Researcher: The target is a cytochrome c domain-containing protein from Betaproteobacteria, with this sequence: MRIPILLAAALSVGAAHAADPVVGRTKANAACAVCHGPNGMSMVPNAPHLAGQPTIYLVEQLKNYRSGKRPHEVMGVIAKPLTDTEIEDLAAWYSSLQISVQVP

The starting design is a 72-residue minibinder: MKFKVRISRDEDENGPFIKIDAVAYDKDNYPDMIEFLSKIYNALVDEGYPLLTRILLDDGTLYVEIKVYKKQ

Predicted starting complex, target first:
């Protein structure tokens, strides 16, 4: 009597979020642009430019504002409701913006 | 909505403008105010209006001013 051994290894791979700069742009326009500009070039002296900043830096700073590790009376409140997905999408949008520098 | 919005007309050295002044008296209302203003801001940017924004935080009160100038 032959016993067939069918080991079906079911690898359940959780769905990884792929950051989406188009979704990030929509969220940025809804929640960020009034202070940081429509393309991350701030016209407000107390809000920095975001355009072209590195993705890892943007993710880390938004998470730090959300947790309170980086305190700020406005950004701490704005970042508080952001999900990890929204943070990743926002960072993908702003980091995708091309910046050129003119040396004086 | 626990924030106030005032719309007025005036002019300065850059010409006539409409001014949108918004005030949130505490932190719990900052996100709602900013989301409301962002919708207006985006519509104006999409239509090509020149805008100037100012933001002031004073003792927990957040002030946002948007000046909307004539299109060119």
């Amino acid at each position: 009597m032959r016993i067939p051994i069918l080991l079906a290894a079911a690898l359940s791979v959780g769905a990884a979020h792929a950051a989406d700069p188009v979704v990030g742009r929509t969220k940025a326009n809804a929640a960020c642009a009034v202070c940081h500009g429509p393309n991350g070039m701030s016209m407000v002296p107390n809000a920095p430019h975001l355009a072209g900043q590195p993705t890892i830096y943007l993710v880390e700073q938004l998470k730090n504002y959300r947790s309170g590790k980086r305190p700020h009376e406005v950004m701490g409140v704005i970042a508080k409701p952001l999900t990890d997905t929204e943070i990743e999408d926002l960072a993908a949008w702003y980091s995708s913006l091309q910046i050129s520098v003119q040396v004086p | 909505m626990k924030f106030k919005v005032r719309i007025s007309r005036d002019e300065d050295e850059n010409g006539p403008f409409i001014k949108i002044d918004a005030v949130a008296y505490d932190k719990d209302n900052y996100p709602d105010m900013i989301e409301f203003l962002s919708k207006i801001y985006n519509a104006l940017v999409d239509e090509g209006y020149p805008l100037l924004t100012r933001i002031l935080l004073d003792d927990g009160t957040l002030y946002v001013e948007i000046k909307v100038y004539k299109k060119q």

How does it sit?

Modeller: Every structure and binding change here is a computational prediction, not an observation. The binder's first helix runs along the target. At one end, its K27, Y30, P31 and I34 meet a helical patch formed by target V74, V77 and I78. Further along, its S38, Y41, N42 and V45 face the target stretch from N29 to P38. From the binder's sheet, T53, I55, L57, L62 and I66 reach target V34, C35, V44, N46, E73 and V74. This design is our first baseline.

Researcher: The first trial makes the binder replacements E35G, Y41I and L57A. E35 grazes target A30, Y41 rests on target A33, V34 and P38, and L57 on target E73 and V74. Is the set worth keeping?

Modeller: Yes, predicted binding improves, and this becomes the baseline. I41 lies against target V34, P38 and M43, A57 keeps only E73, and G35 still just grazes A30. Binder L37 gains target V34 and binder S38 shifts from target A30 to a hydrogen bond with A33's backbone, while binder I55 loses target C35 and N46. Smaller side chains may let the helix settle differently, but no single replacement can take the credit.

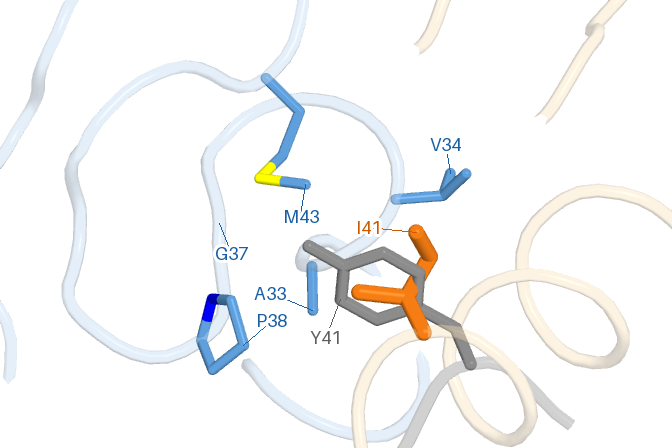
Binder Y41I near target A33, V34, G37, P38 and M43, with the old side chain gray, the new one orange and target residues blue. Throughout, dashed lines are the polar contacts of just the one model drawn; the description keeps to bonds found in a majority of the models.

Researcher: Next come K27H, P31N and G60L. Binder K27 and P31 both touch target V77, and G60, in a loop, makes a backbone hydrogen bond to target E73. What is the expected affinity change?

Modeller: A decrease, so the baseline stays. H27 keeps target V77, and N31 moves to target I78, bonding to its backbone. But binder L60 has no lasting contact, and neighbouring D59 also loses its backbone bond to E73. The loop may need glycine's flexibility, though the other replacements could contribute.

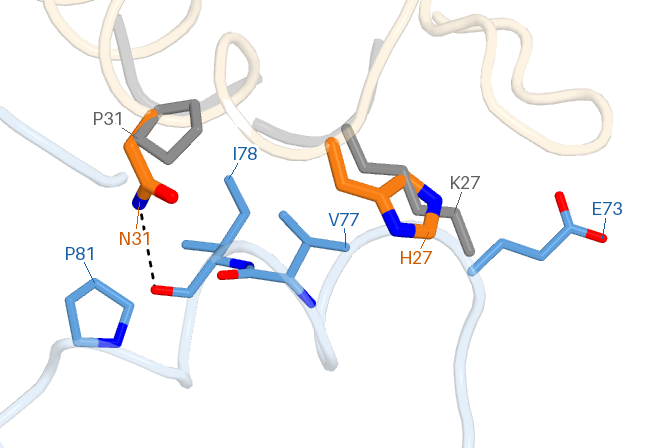
Binder P31N and K27H beside target E73, V77, I78 and P81.

Researcher: Would K27L alone, replacing the lysine that lies against target V77, make binding worse or better?

Modeller: Worse, in the prediction. Leucine still touches V77, so the contacts don't explain it. Lysine's charge may matter with target E73 nearby, but that is conjecture.

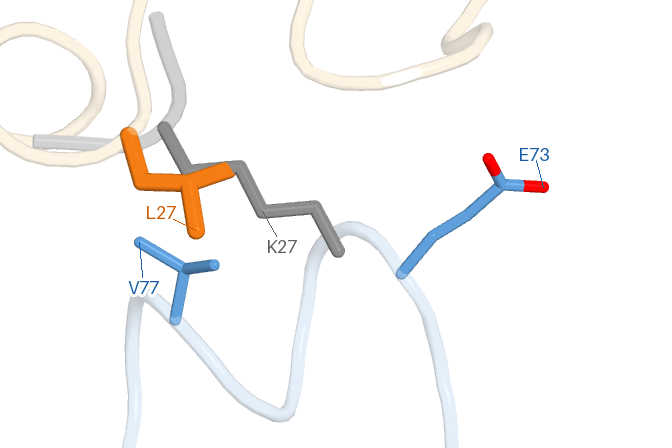
Binder K27L with target E73 and V77.

Researcher: Consider L37F, S38L and G60P. Binder L37 touches target V34, S38 nestles against target A33 and hydrogen-bonds to the backbone of A33 and V34, and G60 bonds to target E73. Is this an improvement or a regression over the baseline?

Modeller: A large predicted regression, with no reliable bound arrangement. Leucine cannot make serine's side-chain hydrogen bonds, proline lacks a backbone NH, and phenylalanine adds bulk. Any of these could be responsible.

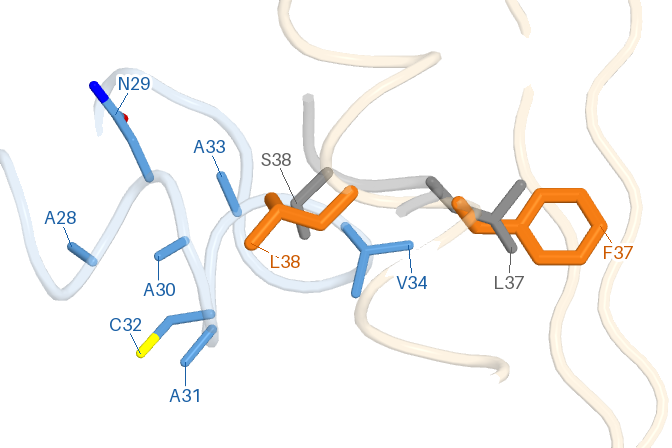
Binder S38L and L37F along the target stretch from A28 to V34.

Researcher: Now take S38N alone, replacing the serine that bonds to the target backbone at A33 and V34. Up, down or flat?

Modeller: Predicted binding goes down. Yet asparagine keeps those bonds, adds one to the backbone of target A30, and touches target A30, A31, A33 and V34. More contact need not mean a better fit: I infer that the larger side chain crowds a spot where the helix approaches the target closely.

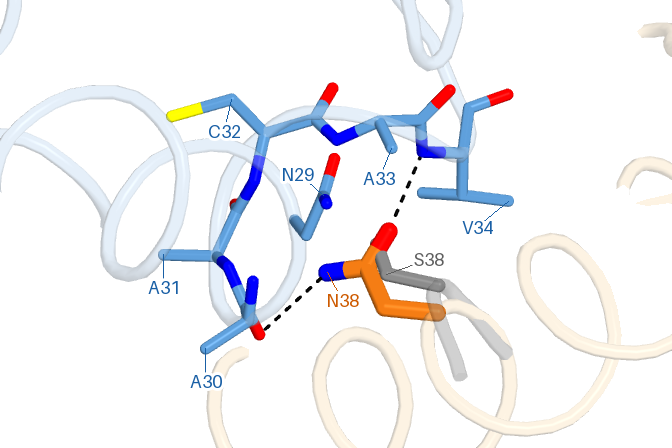
Binder S38N with target N29 through V34.

Researcher: Then Y30L, S38T and I41L. Binder Y30 covers target V74 and V77, S38 holds the target backbone, and I41 meets target V34, P38 and M43. Is binding better afterwards, or not?

Modeller: Not better. It is predicted to be far worse, and the binder finds no convincing placement. Threonine keeps a hydroxyl but adds a methyl where space seems short. Losing the ring at binder position 30 or reshaping position 41 could also hurt.

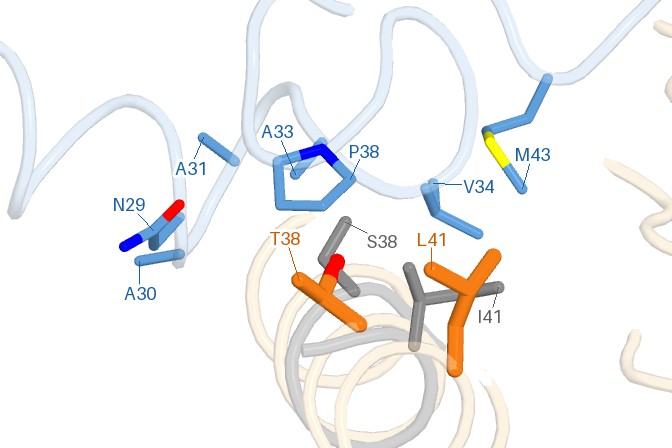
Binder S38T and I41L near target N29, A30, A31, A33, V34, P38 and M43.

Researcher: On the binder's third strand, I55 rests against target V44. Would I55R be worth keeping?

Modeller: No, computed binding falls sharply, and the model cannot place the binder with confidence. A long, charged side chain probably fits poorly where a compact hydrocarbon meets valine, since burying a charge without a partner is costly.

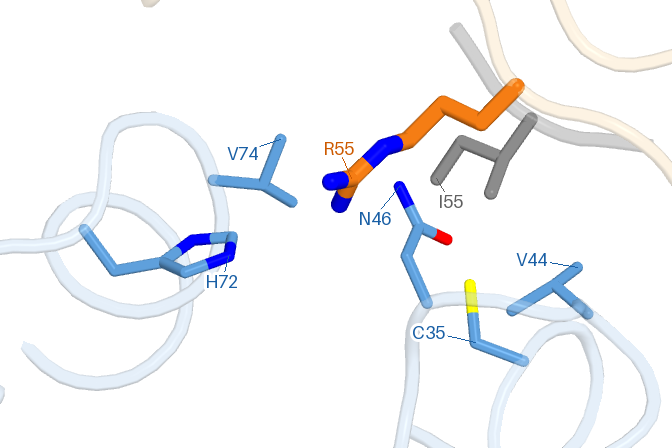
Binder I55R with target C35, V44, N46, H72 and V74.

Researcher: This trial combines K39R, N42S and T53V. Binder K39 only brushes target N29, N42 touches N29 and bonds to its backbone, and T53 lies on target M43 and V44. What affinity change is expected?

Modeller: An increase, and all three enter the baseline. R39 rests on target A30 and makes a backbone-to-backbone hydrogen bond with N29, while S42 still touches and bonds to N29. V53 keeps M43 and V44, though binder I41 loses target P38. Valine trades threonine's hydroxyl for a methyl, which plausibly suits those nonpolar neighbours, but the contributions cannot be separated.

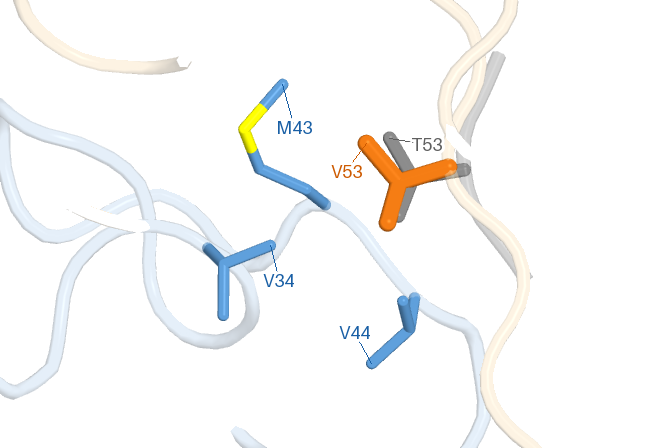
Binder T53V beside target V34, M43 and V44.

Researcher: What about P31L, S42N and V53I? Binder P31 touches target V77, S42 bonds to target N29, and V53 sits on target M43 and V44. Worse or better?

Modeller: Far worse, by prediction. L31 spreads over target V77, I78 and P81, N42 bonds to N29's backbone, and I53 keeps the same partners. However, binder S38 loses its bond and packing with target A33, and binder R39 leaves target A30. All three replacements add bulk, which together may lever the helix out of place.

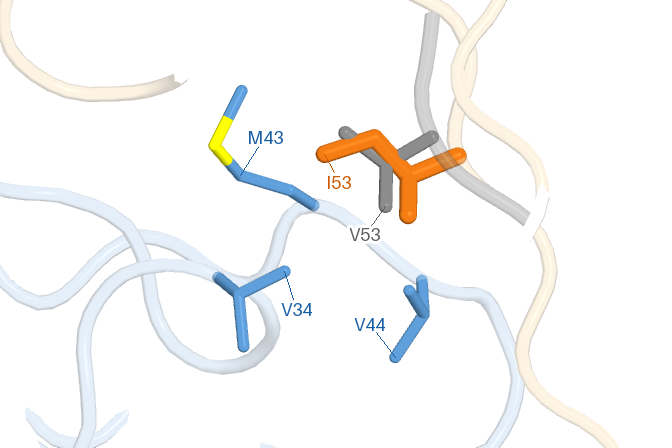
Binder V53I beside target V34, M43 and V44.

Researcher: Binder D58, on the third strand, hardly reaches target E73. Is D58N an improvement or a regression?

Modeller: Neither; it is predicted to perform on par, and the baseline keeps D58. Asparagine is just as marginal a contact. Removing a negative charge near a glutamate might seem helpful, but this position is probably too peripheral for that to count.

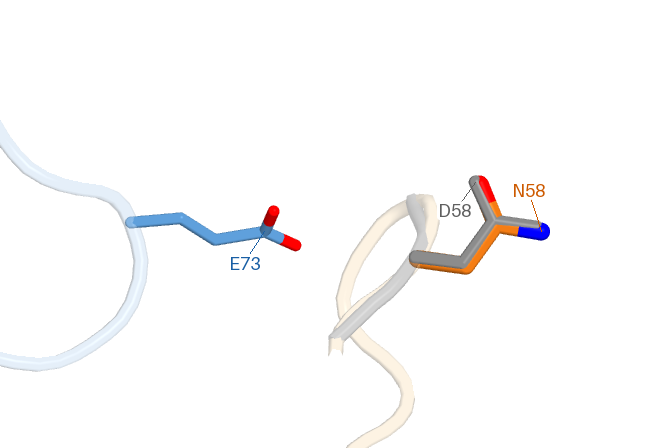
Binder D58N near target E73.

Researcher: Next are I34W, S38D and I55V. Binder I34 bridges target V34 and I78, S38 bonds to the target backbone, and I55 touches target V44. Up, down or flat?

Modeller: Steeply down in the prediction, with no dependable complex. Tryptophan may overfill its space, aspartate would bring a negative charge near backbone carbonyls, and valine shortens the reach toward target V44. The trial cannot tell these apart.

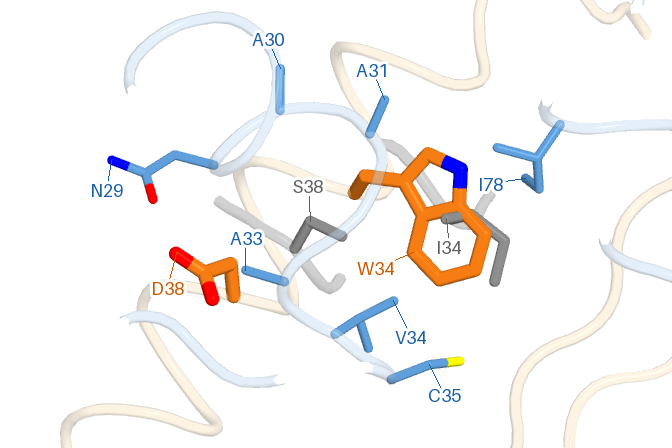
Binder I34W and S38D with target N29, A30, A31, A33, V34, C35 and I78.

Researcher: Take K27L, S38T and D58E together. Binder K27 touches target V77, S38 sits against target A33, and D58 skims target E73. Is binding better, or not?

Modeller: No, it is computed to be much worse, again without a trustworthy placement. K27L alone gives a smaller predicted loss, so the others probably add to it. Threonine at binder position 38 is a suspect, being shared with an earlier collapse, but it is never tested alone.

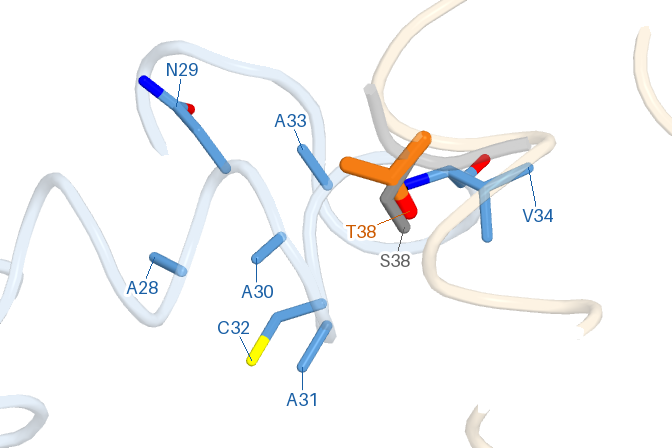
Binder S38T along target A28 through V34.

Researcher: Suppose the only replacement is S38I, at the serine bonded to the backbone of target A33 and V34. Is that worth keeping?

Modeller: No, predicted binding drops heavily and no credible docking remains. Here the loss belongs to this position alone. Isoleucine is bulky, branched and has no hydroxyl. Together with the milder loss from asparagine, this suggests the site wants both small size and hydrogen bonding.

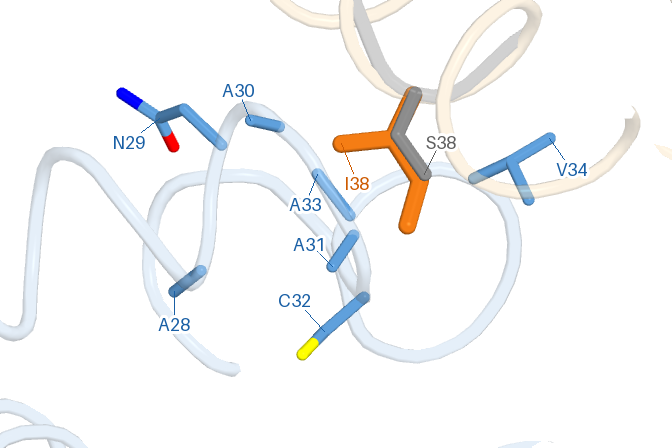
Binder S38I, laid onto the earlier design's pose, with target A28 through V34.

Researcher: Binder I41 now touches target V34 and M43. What is the expected affinity change for I41F?

Modeller: An increase, and F41 joins the baseline. The ring spans target A33, V34, G37, P38 and M43, and likely covers this largely nonpolar surface more fully than isoleucine. Binder S38 and V53 also gain packing on target V34, and binder P31 reaches target P81, while binder S38 loses packing on target A33 and binder L51 leaves target M43. The starting tyrosine is aromatic too, but is never compared directly with phenylalanine.

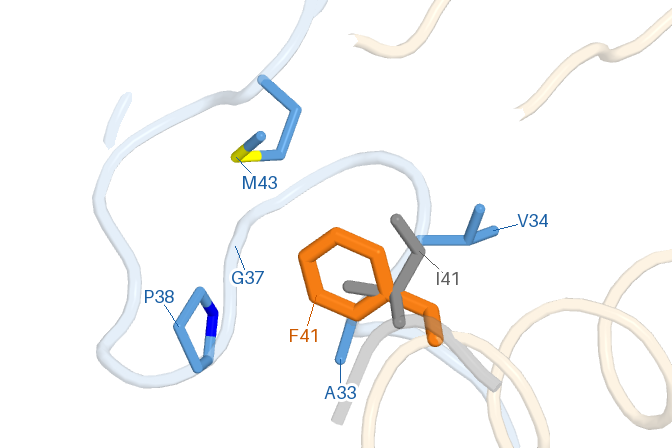
Binder I41F against target A33, V34, G37, P38 and M43.

Researcher: Now P31D, R39E and V53A. Binder P31 lies on target V77 and P81, R39 on target A30, and V53 on target V34, M43 and V44. Would binding be worse or better?

Modeller: Much worse, the model predicts. D31 holds no stable contact, and E39 and A53 scarcely reach their former partners. Binder S38 loses a bond to the backbone of target C32, and binder F41 loses target G37, although binder I55 picks up target V74. Nonpolar packing thins at several places at once, which probably explains the drop.

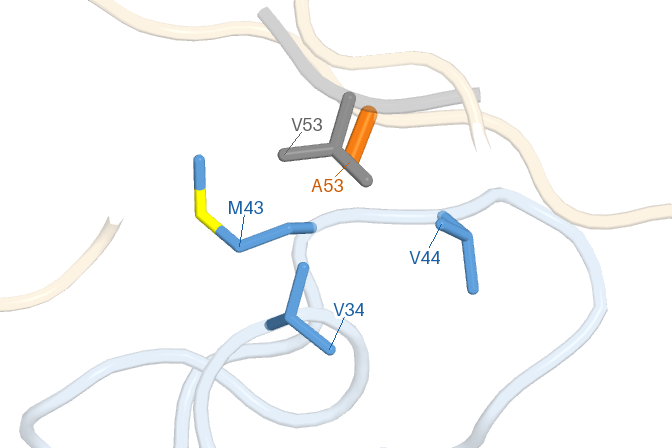
Binder V53A beside target V34, M43 and V44.

Researcher: In the binder's helix, G35 lightly brushes target A30 and A31. Is G35A an improvement or a regression?

Modeller: Neither; predicted binding is about level, so G35 stays. Alanine makes the same faint contacts, suggesting there is room for a methyl but little to gain from it.

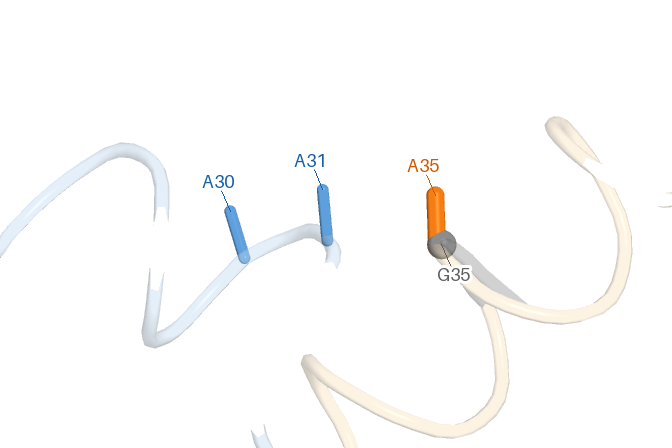
Binder G35A near target A30 and A31.

Researcher: Which design is best overall?

Modeller: The baseline that emerges from I41F: MKFKVRISRDEDENGPFIKIDAVAYDKDNYPDMIGFLSRIFSALVDEGYPLLVRILADDGTLYVEIKVYKKQ

Relative to the start, it carries E35G, K39R, Y41F, N42S, T53V and L57A. It is predicted to bind far better, and its modelled interface is confident.

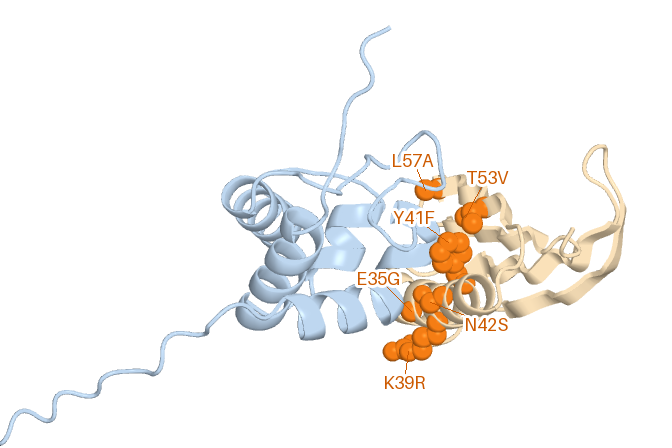
The whole final complex, with the target pale blue, the binder pale orange and side chains that differ from the start as orange spheres.

Researcher: So what does this target want from a binder?

Modeller: The predictions favor a close nonpolar fit around target V34, supplied by binder I34, L37, F41, V53 and I66, beside a small hydrogen-bonding anchor at binder S38. The clearest evidence is for serine at 38, bonded to the target backbone, phenylalanine over isoleucine at 41, isoleucine over arginine at 55, against target V44, and lysine over leucine at 27, against target V77.

Support is weaker, because it comes from combined replacements, for binder R39 and S42 at target A30 and N29, a mid-sized nonpolar residue at 53, Y30 and P31 on target V77, and G60 in the loop that bonds to target E73. Binder positions 35 and 58 tolerate the conservative replacements tried. The predictions argue for avoiding anything larger than serine at 38, charge against the nonpolar patches, and bulk added merely to make more contacts.